The starting design is a 64-residue helical minibinder that sits with its second and third helices against a bacterial HPt domain-containing protein. All structures and outcomes described here come from computation, not from measurement.

Target sequence: MSNNEPLINFSGISEMLYGDENFISEFSTAAVSSFTEFRENYRKYLLIRDEENFRKAGHKIKPVAMMLGVDQVVDEYEHAKTLIWEEKPEEDLKASAQKMQELCTRIIAELEEKT

Starting binder sequence: MDIVEKLRRLRREADSKFAKYLLEFFEDFFKKRGGLSEEEEDRYLEKVLAMVEKLLKEKKFFRD

A model of the two together, with the target as the first chain:
Amino acid sequence: MSNNEPLINFSGISEMLYGDENFISEFSTAAVSSFTEFRENYRKYLLIRDEENFRKAGHKIKPVAMMLGVDQVVDEYEHAKTLIWEEKPEEDLKASAQKMQELCTRIIAELEEKT
Amino acid sequence: MDIVEKLRRLRREADSKFAKYLLEFFEDFFKKRGGLSEEEEDRYLEKVLAMVEKLLKEKKFFRD
Repeated sequence: MSNNEPLINFSGISEMLYGDENFISEFSTAAVSSFTEFRENYRKYLLIRDEENFRKAGHKIKPVAMMLGVDQVVDEYEHAKTLIWEEKPEEDLKASAQKMQELCTRIIAELEEKT
Repeated sequence: MDIVEKLRRLRREADSKFAKYLLEFFEDFFKKRGGLSEEEEDRYLEKVLAMVEKLLKEKKFFRD
């Protein structure tokens, strides 16, 4: 409700892709797949404290997140790593997983508008 | 050599995880595209490599 501004910087994507609308559309489709996978893997691996697979998922999404300018995804991922390292309670893990699910769902919705 | 194989070779030769994952994204992306001419493949490869270079420059502020 309170976040009616877009998360994704599409003008930056257009500049990177030289204004190629077909390329931007296909890029957006591929990015939907990336964030859909990340949304599920984030929740799964964080809640069982599987640091190795959690970090692999983060490494995989970082370039895509950077291309889209969605720093919030990277920032929350880095925060969640500290939750594992500092052995924070499960409630903190669940809060991070919920926040990332909301971020990814919004990002996916914005990307789907461009397909 | 097609764009997918060129990207795969560049990914294998990359010396950072960021570059490897970025190139993997584009390798998978182009696997789904059919019917590109050789000229189209060369143009897209040029765009991808320019983007990789730009993002590696900006990535220097990321921590992992």

Along binder helix 2, Phe18 and Tyr21 meet the target stretch from His59 to Met66, while Phe25 and Phe29 cover a largely hydrophobic patch around target Phe23, Phe27 and Met67. From helix 3, Tyr44 reaches target Asp20 and Phe23, and Met51 and Leu55 rest on target methionines. The binder's tail ends in Asp64, which forms salt bridges with target Lys62 and Lys81.

Q: What happens with Y21D in helix 2 and F61Y in the tail?

A: Predicted binding is weaker, so the starting sequence remains the working design. Binder Tyr21 lies against target His59 and Lys60; aspartate keeps His59 but exchanges Lys60 for Pro63. Binder Asp64 also loses its hydrogen bond to target His59 and its salt bridge to Lys62. Neither ring at position 61 makes steady contact here, which points toward the loss of Tyr21 as the cause.

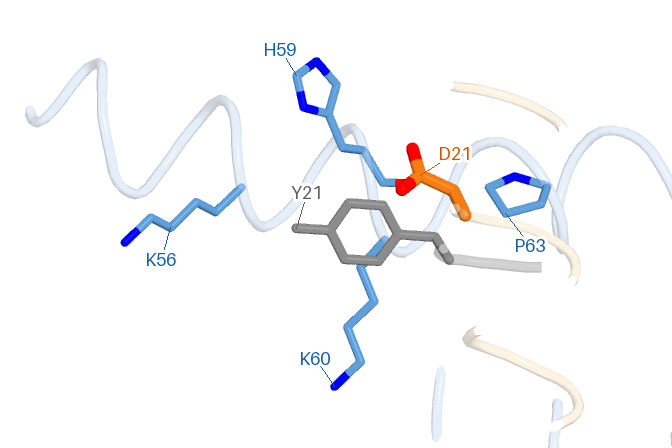
Y21D near target His59, Lys60 and Pro63, with the old side chain gray, the new one orange and target residues blue. Dashes in these pictures mark polar contacts in a single prediction; the text follows the consensus of the predictions, so the two can differ.

Q: How does a candidate with F25V in helix 2 and M51F in helix 3 fare?

A: The pair is predicted to be severely damaging. Binder Phe25 ordinarily nestles among target Phe27, Ala30, Val64 and Met67, and binder Met51 touches target Met16 and Met67. The candidate cannot be placed reliably, so its contacts are unknown. Valine may underfill one site, or a rigid ring may suit the other poorly.

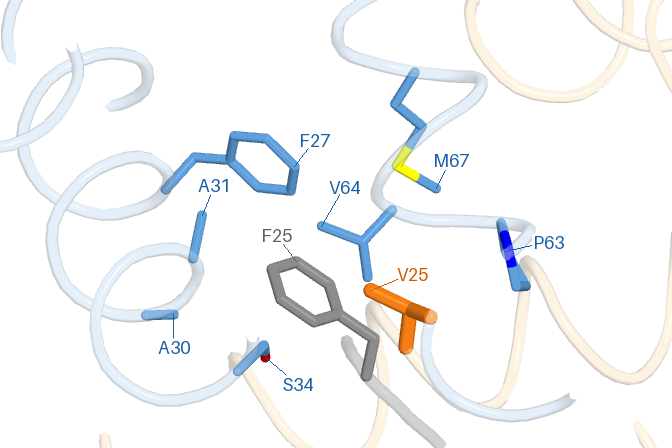
F25V with target Phe27, Ala30, Val64 and Met67.

Q: What about F29D in helix 2, together with F62L in the tail?

A: Predicted affinity is much lower, and no dependable binding arrangement emerges. Binder Phe29 had covered target Phe23, Glu26 and Phe27, whereas binder Phe62 only grazed target Met66. Putting a negative charge beside aromatic rings and a glutamate seems the likelier problem, though the mutations are not separated.

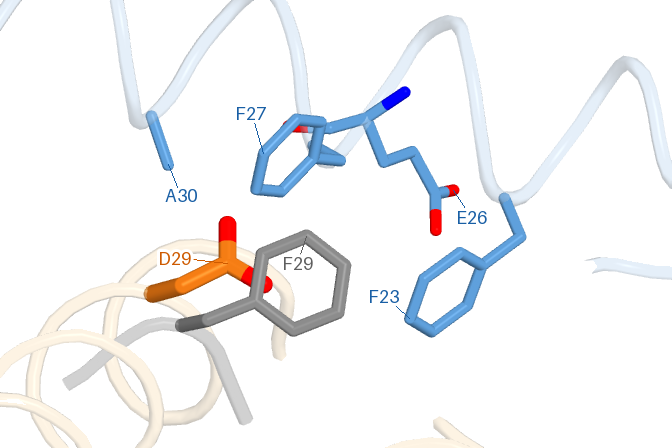
F29D beside target Phe23, Glu26 and Phe27.

Q: How do K17P and Y21A, both in helix 2, affect the design?

A: They are predicted to be damaging. Binder Lys17 only brushes target His59, and proline makes no lasting contact in this candidate. Alanine at 21 touches target Pro63 but appears too short to span His59 and Lys60 as tyrosine does. Binder Asp64 also lets go of target His59 and Lys62.

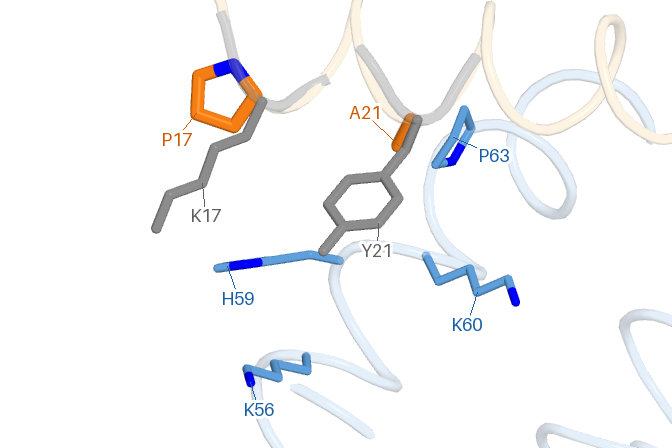
Y21A and K17P near target Lys56, His59, Lys60 and Pro63.

Q: What follows from Y21I combined with the tail mutation E58S?

A: The result is weaker predicted binding. Isoleucine at 21 meets target Pro63 in place of His59 and Lys60, and serine gives up the faint contact of binder Glu58 with target Met66. A branched hydrophobic group seems a poor substitute for a flat ring that can lie along histidine and lysine.

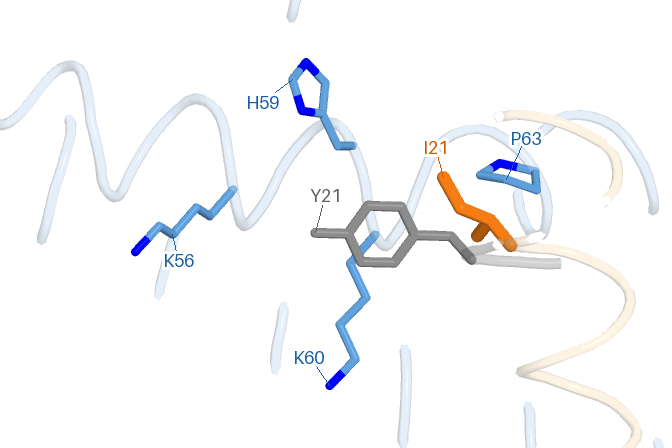
Y21I with target His59, Lys60 and Pro63.

Q: How does Y21L perform alongside F62A?

A: This candidate has lower predicted affinity. Leucine retains target His59 and adds Pro63, but misses Lys60. Alanine at 62 removes a marginal touch on target Met66. Every replacement of binder Tyr21 so far has lost target Lys60, suggesting that the ring's reach matters, although each came with a second mutation.

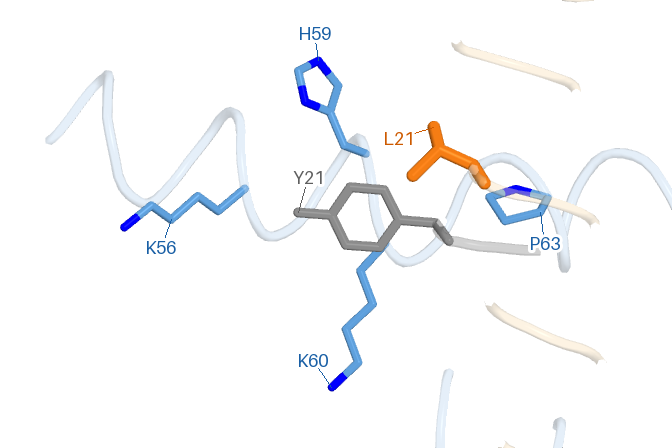
Y21L beside target His59, Lys60 and Pro63.

Q: What is the effect of F18S in helix 2 and R33E in the following loop?

A: Together they are predicted to be damaging. Serine loses the hold of binder Phe18 on target Lys62, Pro63 and Met66. Binder Arg33 had formed a salt bridge with target Glu26, and glutamate puts a like charge there instead, presumably turning attraction into repulsion. The binder also shifts, and its Tyr21 slips off target Lys60.

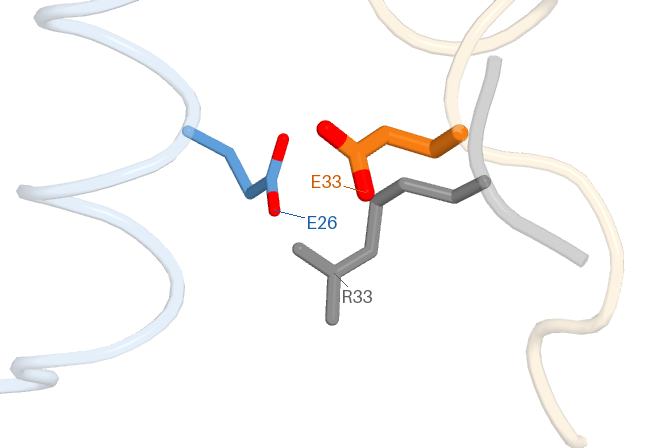
R33E next to target Glu26.

Q: How does F18Q fare with L55F in helix 3?

A: Binding is predicted to be weaker. Glutamine at 18 finds no stable partner here, leaving the phenylalanine's contacts unreplaced. The new ring at 55 keeps target Met66 and Met67 and adds Met16, but binder Tyr21 loses target Lys60 and binder Lys47 loses target Tyr18. The added methionine contact apparently does not compensate.

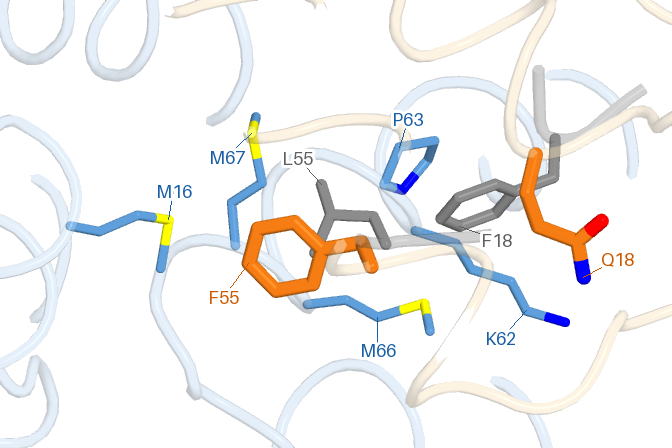
L55F and F18Q with target Met16, Lys62, Pro63, Met66 and Met67.

Q: What results from Y44I in helix 3 and E58D in the tail?

A: Predicted binding is far weaker. In the working design, binder Tyr44 hydrogen-bonds to target Asp20 and rests against Phe23, while binder Glu58 has only a slight contact with target Met66. The candidate's position on the target is too uncertain for new contacts to be read. Isoleucine has neither the hydroxyl nor the ring of tyrosine, making Y44I the more plausible cause, though E58D may contribute.

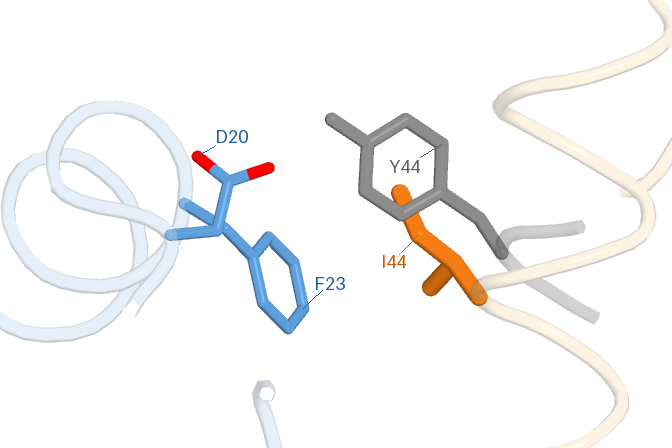
Y44I beside target Asp20 and Phe23.

Q: What do F18D and L55M do together?

A: They lower predicted affinity. Aspartate at 18 does not engage the target, and methionine at 55 holds target Met66 but not Met67. The binder's tail contacts change too: its Phe61 and Phe62 reach the target, while its Asp64 loses the salt bridge to target Lys62. The working design is still the starting sequence.

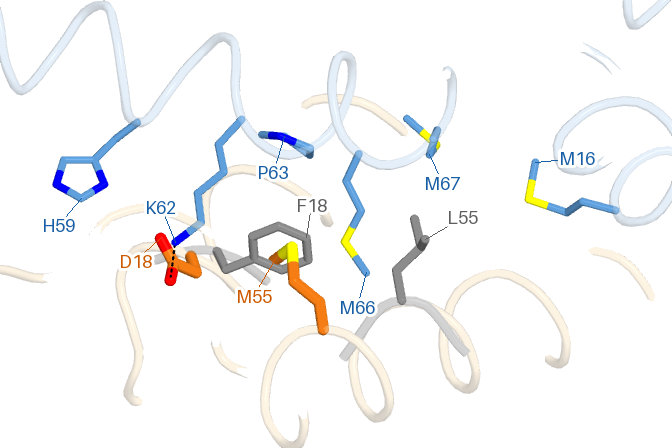
L55M and F18D near target Lys62, Pro63, Met66 and Met67.

Q: What happens when F18Q is paired with F61Y?

A: Predicted binding is much stronger, and this candidate becomes the working design. Binder Gln18 lies against target His59 and Lys62, giving up Pro63 and Met66. Where binder Phe61 had no steady contact, tyrosine settles against target Lys62, Met66 and Val74 and hydrogen-bonds to Asp71. Binder Met51 and Lys54 gain target Met66, and binder Arg43 gains a backbone hydrogen bond with target Tyr18, although some other methionine contacts go.

Each mutation appeared earlier in a candidate with weaker predicted binding, so they may depend on each other. One reading is that removing Phe18 frees the surface around target Lys62 and Met66 for the tyrosine, whose hydroxyl suits the nearby aspartate.

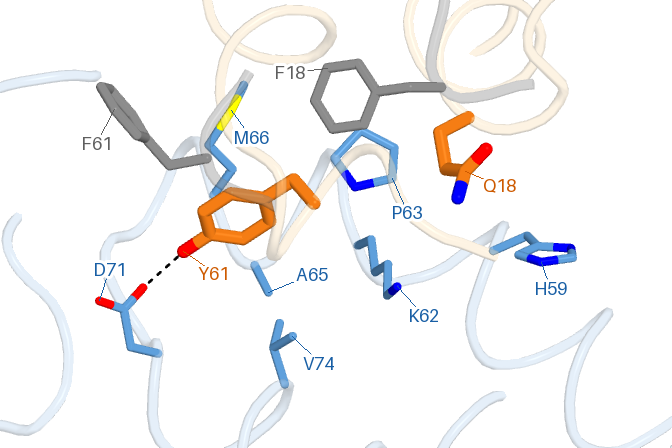
F18Q and F61Y with target His59, Lys62, Met66, Asp71 and Val74.

Q: How does this working design respond to Y21W and D64Q?

A: The combination is predicted to be highly damaging. Tryptophan keeps target His59 but loses Lys60, and binder Gln18 comes away from target His59 and Lys62. In the working design, binder Asp64 forms a salt bridge with target Arg55 and hydrogen bonds with His59 and Lys81; glutamine merely skims target Glu78 and Lys81. Either the bulkier ring or the missing charge could be responsible.

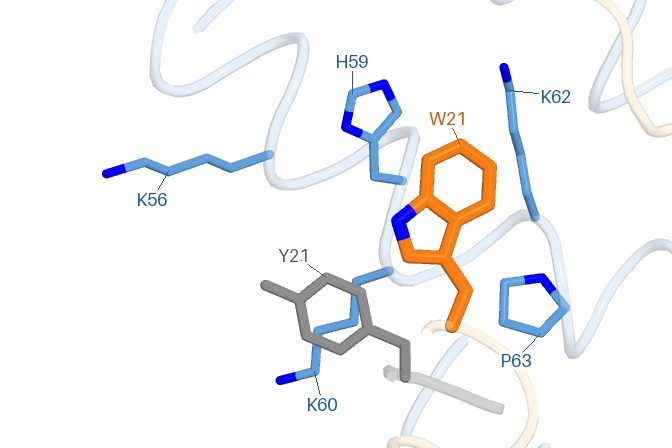
Y21W beside target His59, Lys60 and Lys62.

Q: What comes of R12E in helix 1 together with K17P?

A: The pair is predicted to be advantageous, and both mutations join the working design. The contacts do little to explain why. Binder position 12 has no steady target contact before or after, and proline at 17 touches target His59 just as lysine did. The only addition is binder Arg63 approaching the like-charged target Lys81. Proline may steady the start of helix 2, or the reduced positive charge may suit this lysine-rich target surface, but neither idea is tested alone, and K17P did not rescue Y21A earlier.

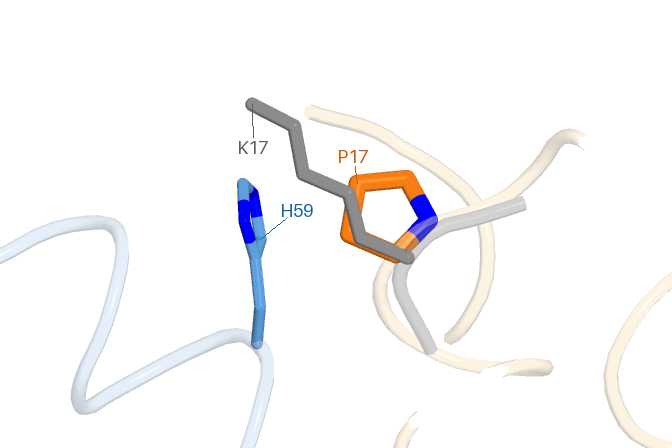
K17P next to target His59.

Q: How does Y21D fare now, accompanied by K59P in the tail?

A: Affinity is predicted to be far lower. Aspartate trades target His59 and Lys60 for Pro63. Nearby, binder Pro17 loses target His59 and binder Gln18 loses target Lys62, suggesting that Tyr21 supports its neighbours. Binder position 59 has no lasting contact either way, though proline could restrict the tail.

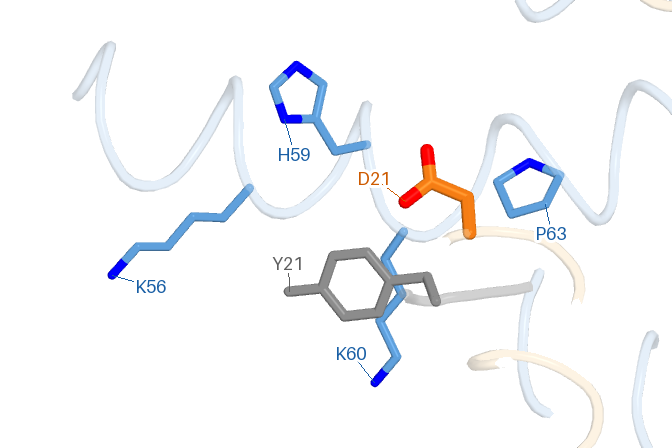
Y21D with target Lys56, His59, Lys60 and Pro63.

Q: And if Y21D comes with L55F?

A: Predicted binding is again much weaker. Aspartate makes only glancing contact with target His59, Lys60 and Pro63, and binder Pro17 and Gln18 suffer the same losses as before. Phenylalanine at 55 meets target Pro63 and Met66, as leucine does, so the contacts implicate position 21 more strongly.

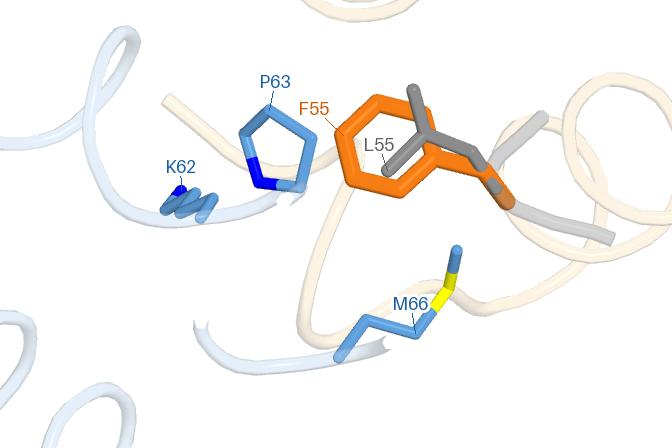
L55F near target Lys62, Pro63 and Met66.

Q: What is the outcome of F25M plus R43K in helix 3?

A: These mutations are predicted to be very damaging. Methionine at 25 keeps target Phe27 but loses Ala30, Val64 and Met67, probably because a slender chain cannot fill the space of a ring. Lysine preserves the charge of binder Arg43, yet loses both its packing and its backbone hydrogen bond with target Tyr18. Chemically similar residues need not make the same contacts.

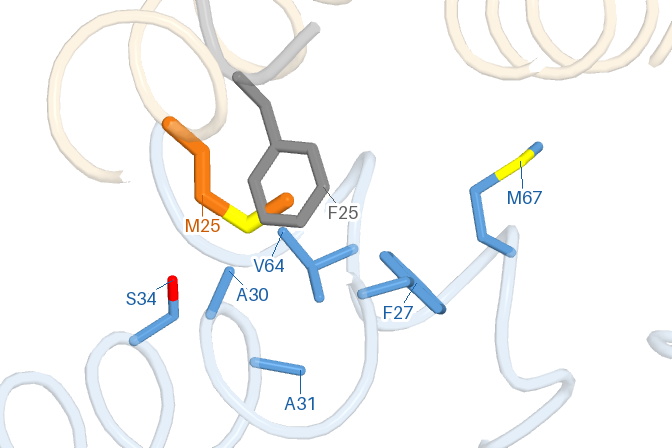
F25M among target Phe27, Ala30, Val64 and Met67.

Q: How does a candidate with M51F and L55F compare with the working design?

A: Its predicted affinity is far lower. Both rings keep their predecessors' partners: target Met16, Met66 and Met67 for position 51, and target Pro63 and Met66 for position 55. Binder Lys60, however, loses its backbone hydrogen bond with target Lys62. The contacts hardly account for so large a change; the extra bulk may disturb how helix 3 and the tail sit.

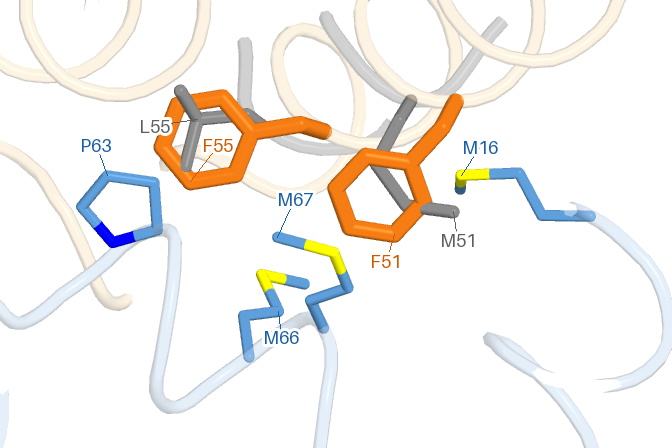
M51F and L55F with target Met16, Pro63, Met66 and Met67.

The best design overall carries R12E, K17P, F18Q and F61Y. Its interface is modelled with confidence, and its predicted binding is much stronger than that of the starting design.

Final binder sequence: MDIVEKLRRLREEADSPQAKYLLEFFEDFFKKRGGLSEEEEDRYLEKVLAMVEKLLKEKKYFRD

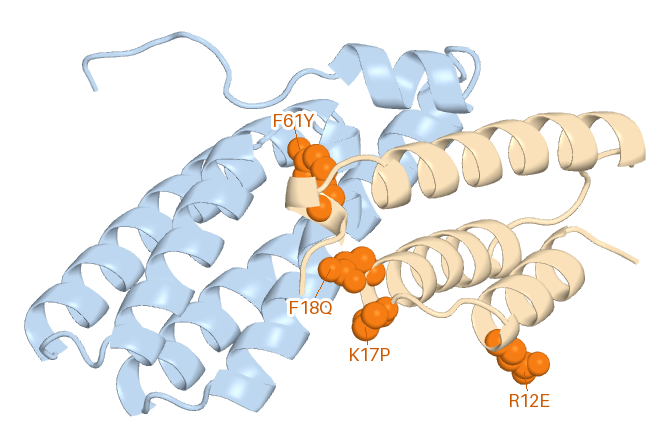
The whole final complex, with the target pale blue, the binder pale orange and side chains that differ from the start as orange spheres.

Against this target, the predictions favor an aromatic face on binder helix 2: Tyr21 along target His59 and Lys60, and Phe25, Phe26 and Phe29 around target Phe27. On helix 3, they favor the nonaromatic Met51 and Leu55 against the target's methionine-rich surface, with Arg43 and Tyr44 beside target Tyr18. The largest gain comes from binder Gln18 and Tyr61 as a pair, which accompanies the tail settling onto target Asp71 and Val74. Binder Glu12 and Pro17 add a joint benefit of uncertain origin. Around the edge, the modelled charges are complementary: binder Arg33 with target Glu26, binder Lys60 with target Asp71 and Asp75, binder Arg63 with target Glu78, and binder Asp64 with target Arg55.

Because the mutations came in pairs, warnings about single binder positions are inferences. The predictions argue against replacing Tyr21, shrinking the rings at 25, 29 or 44, placing acids near target Glu26, putting phenylalanine at 51 or 55, removing the charge at 64, and making position 18 polar without tyrosine at 61.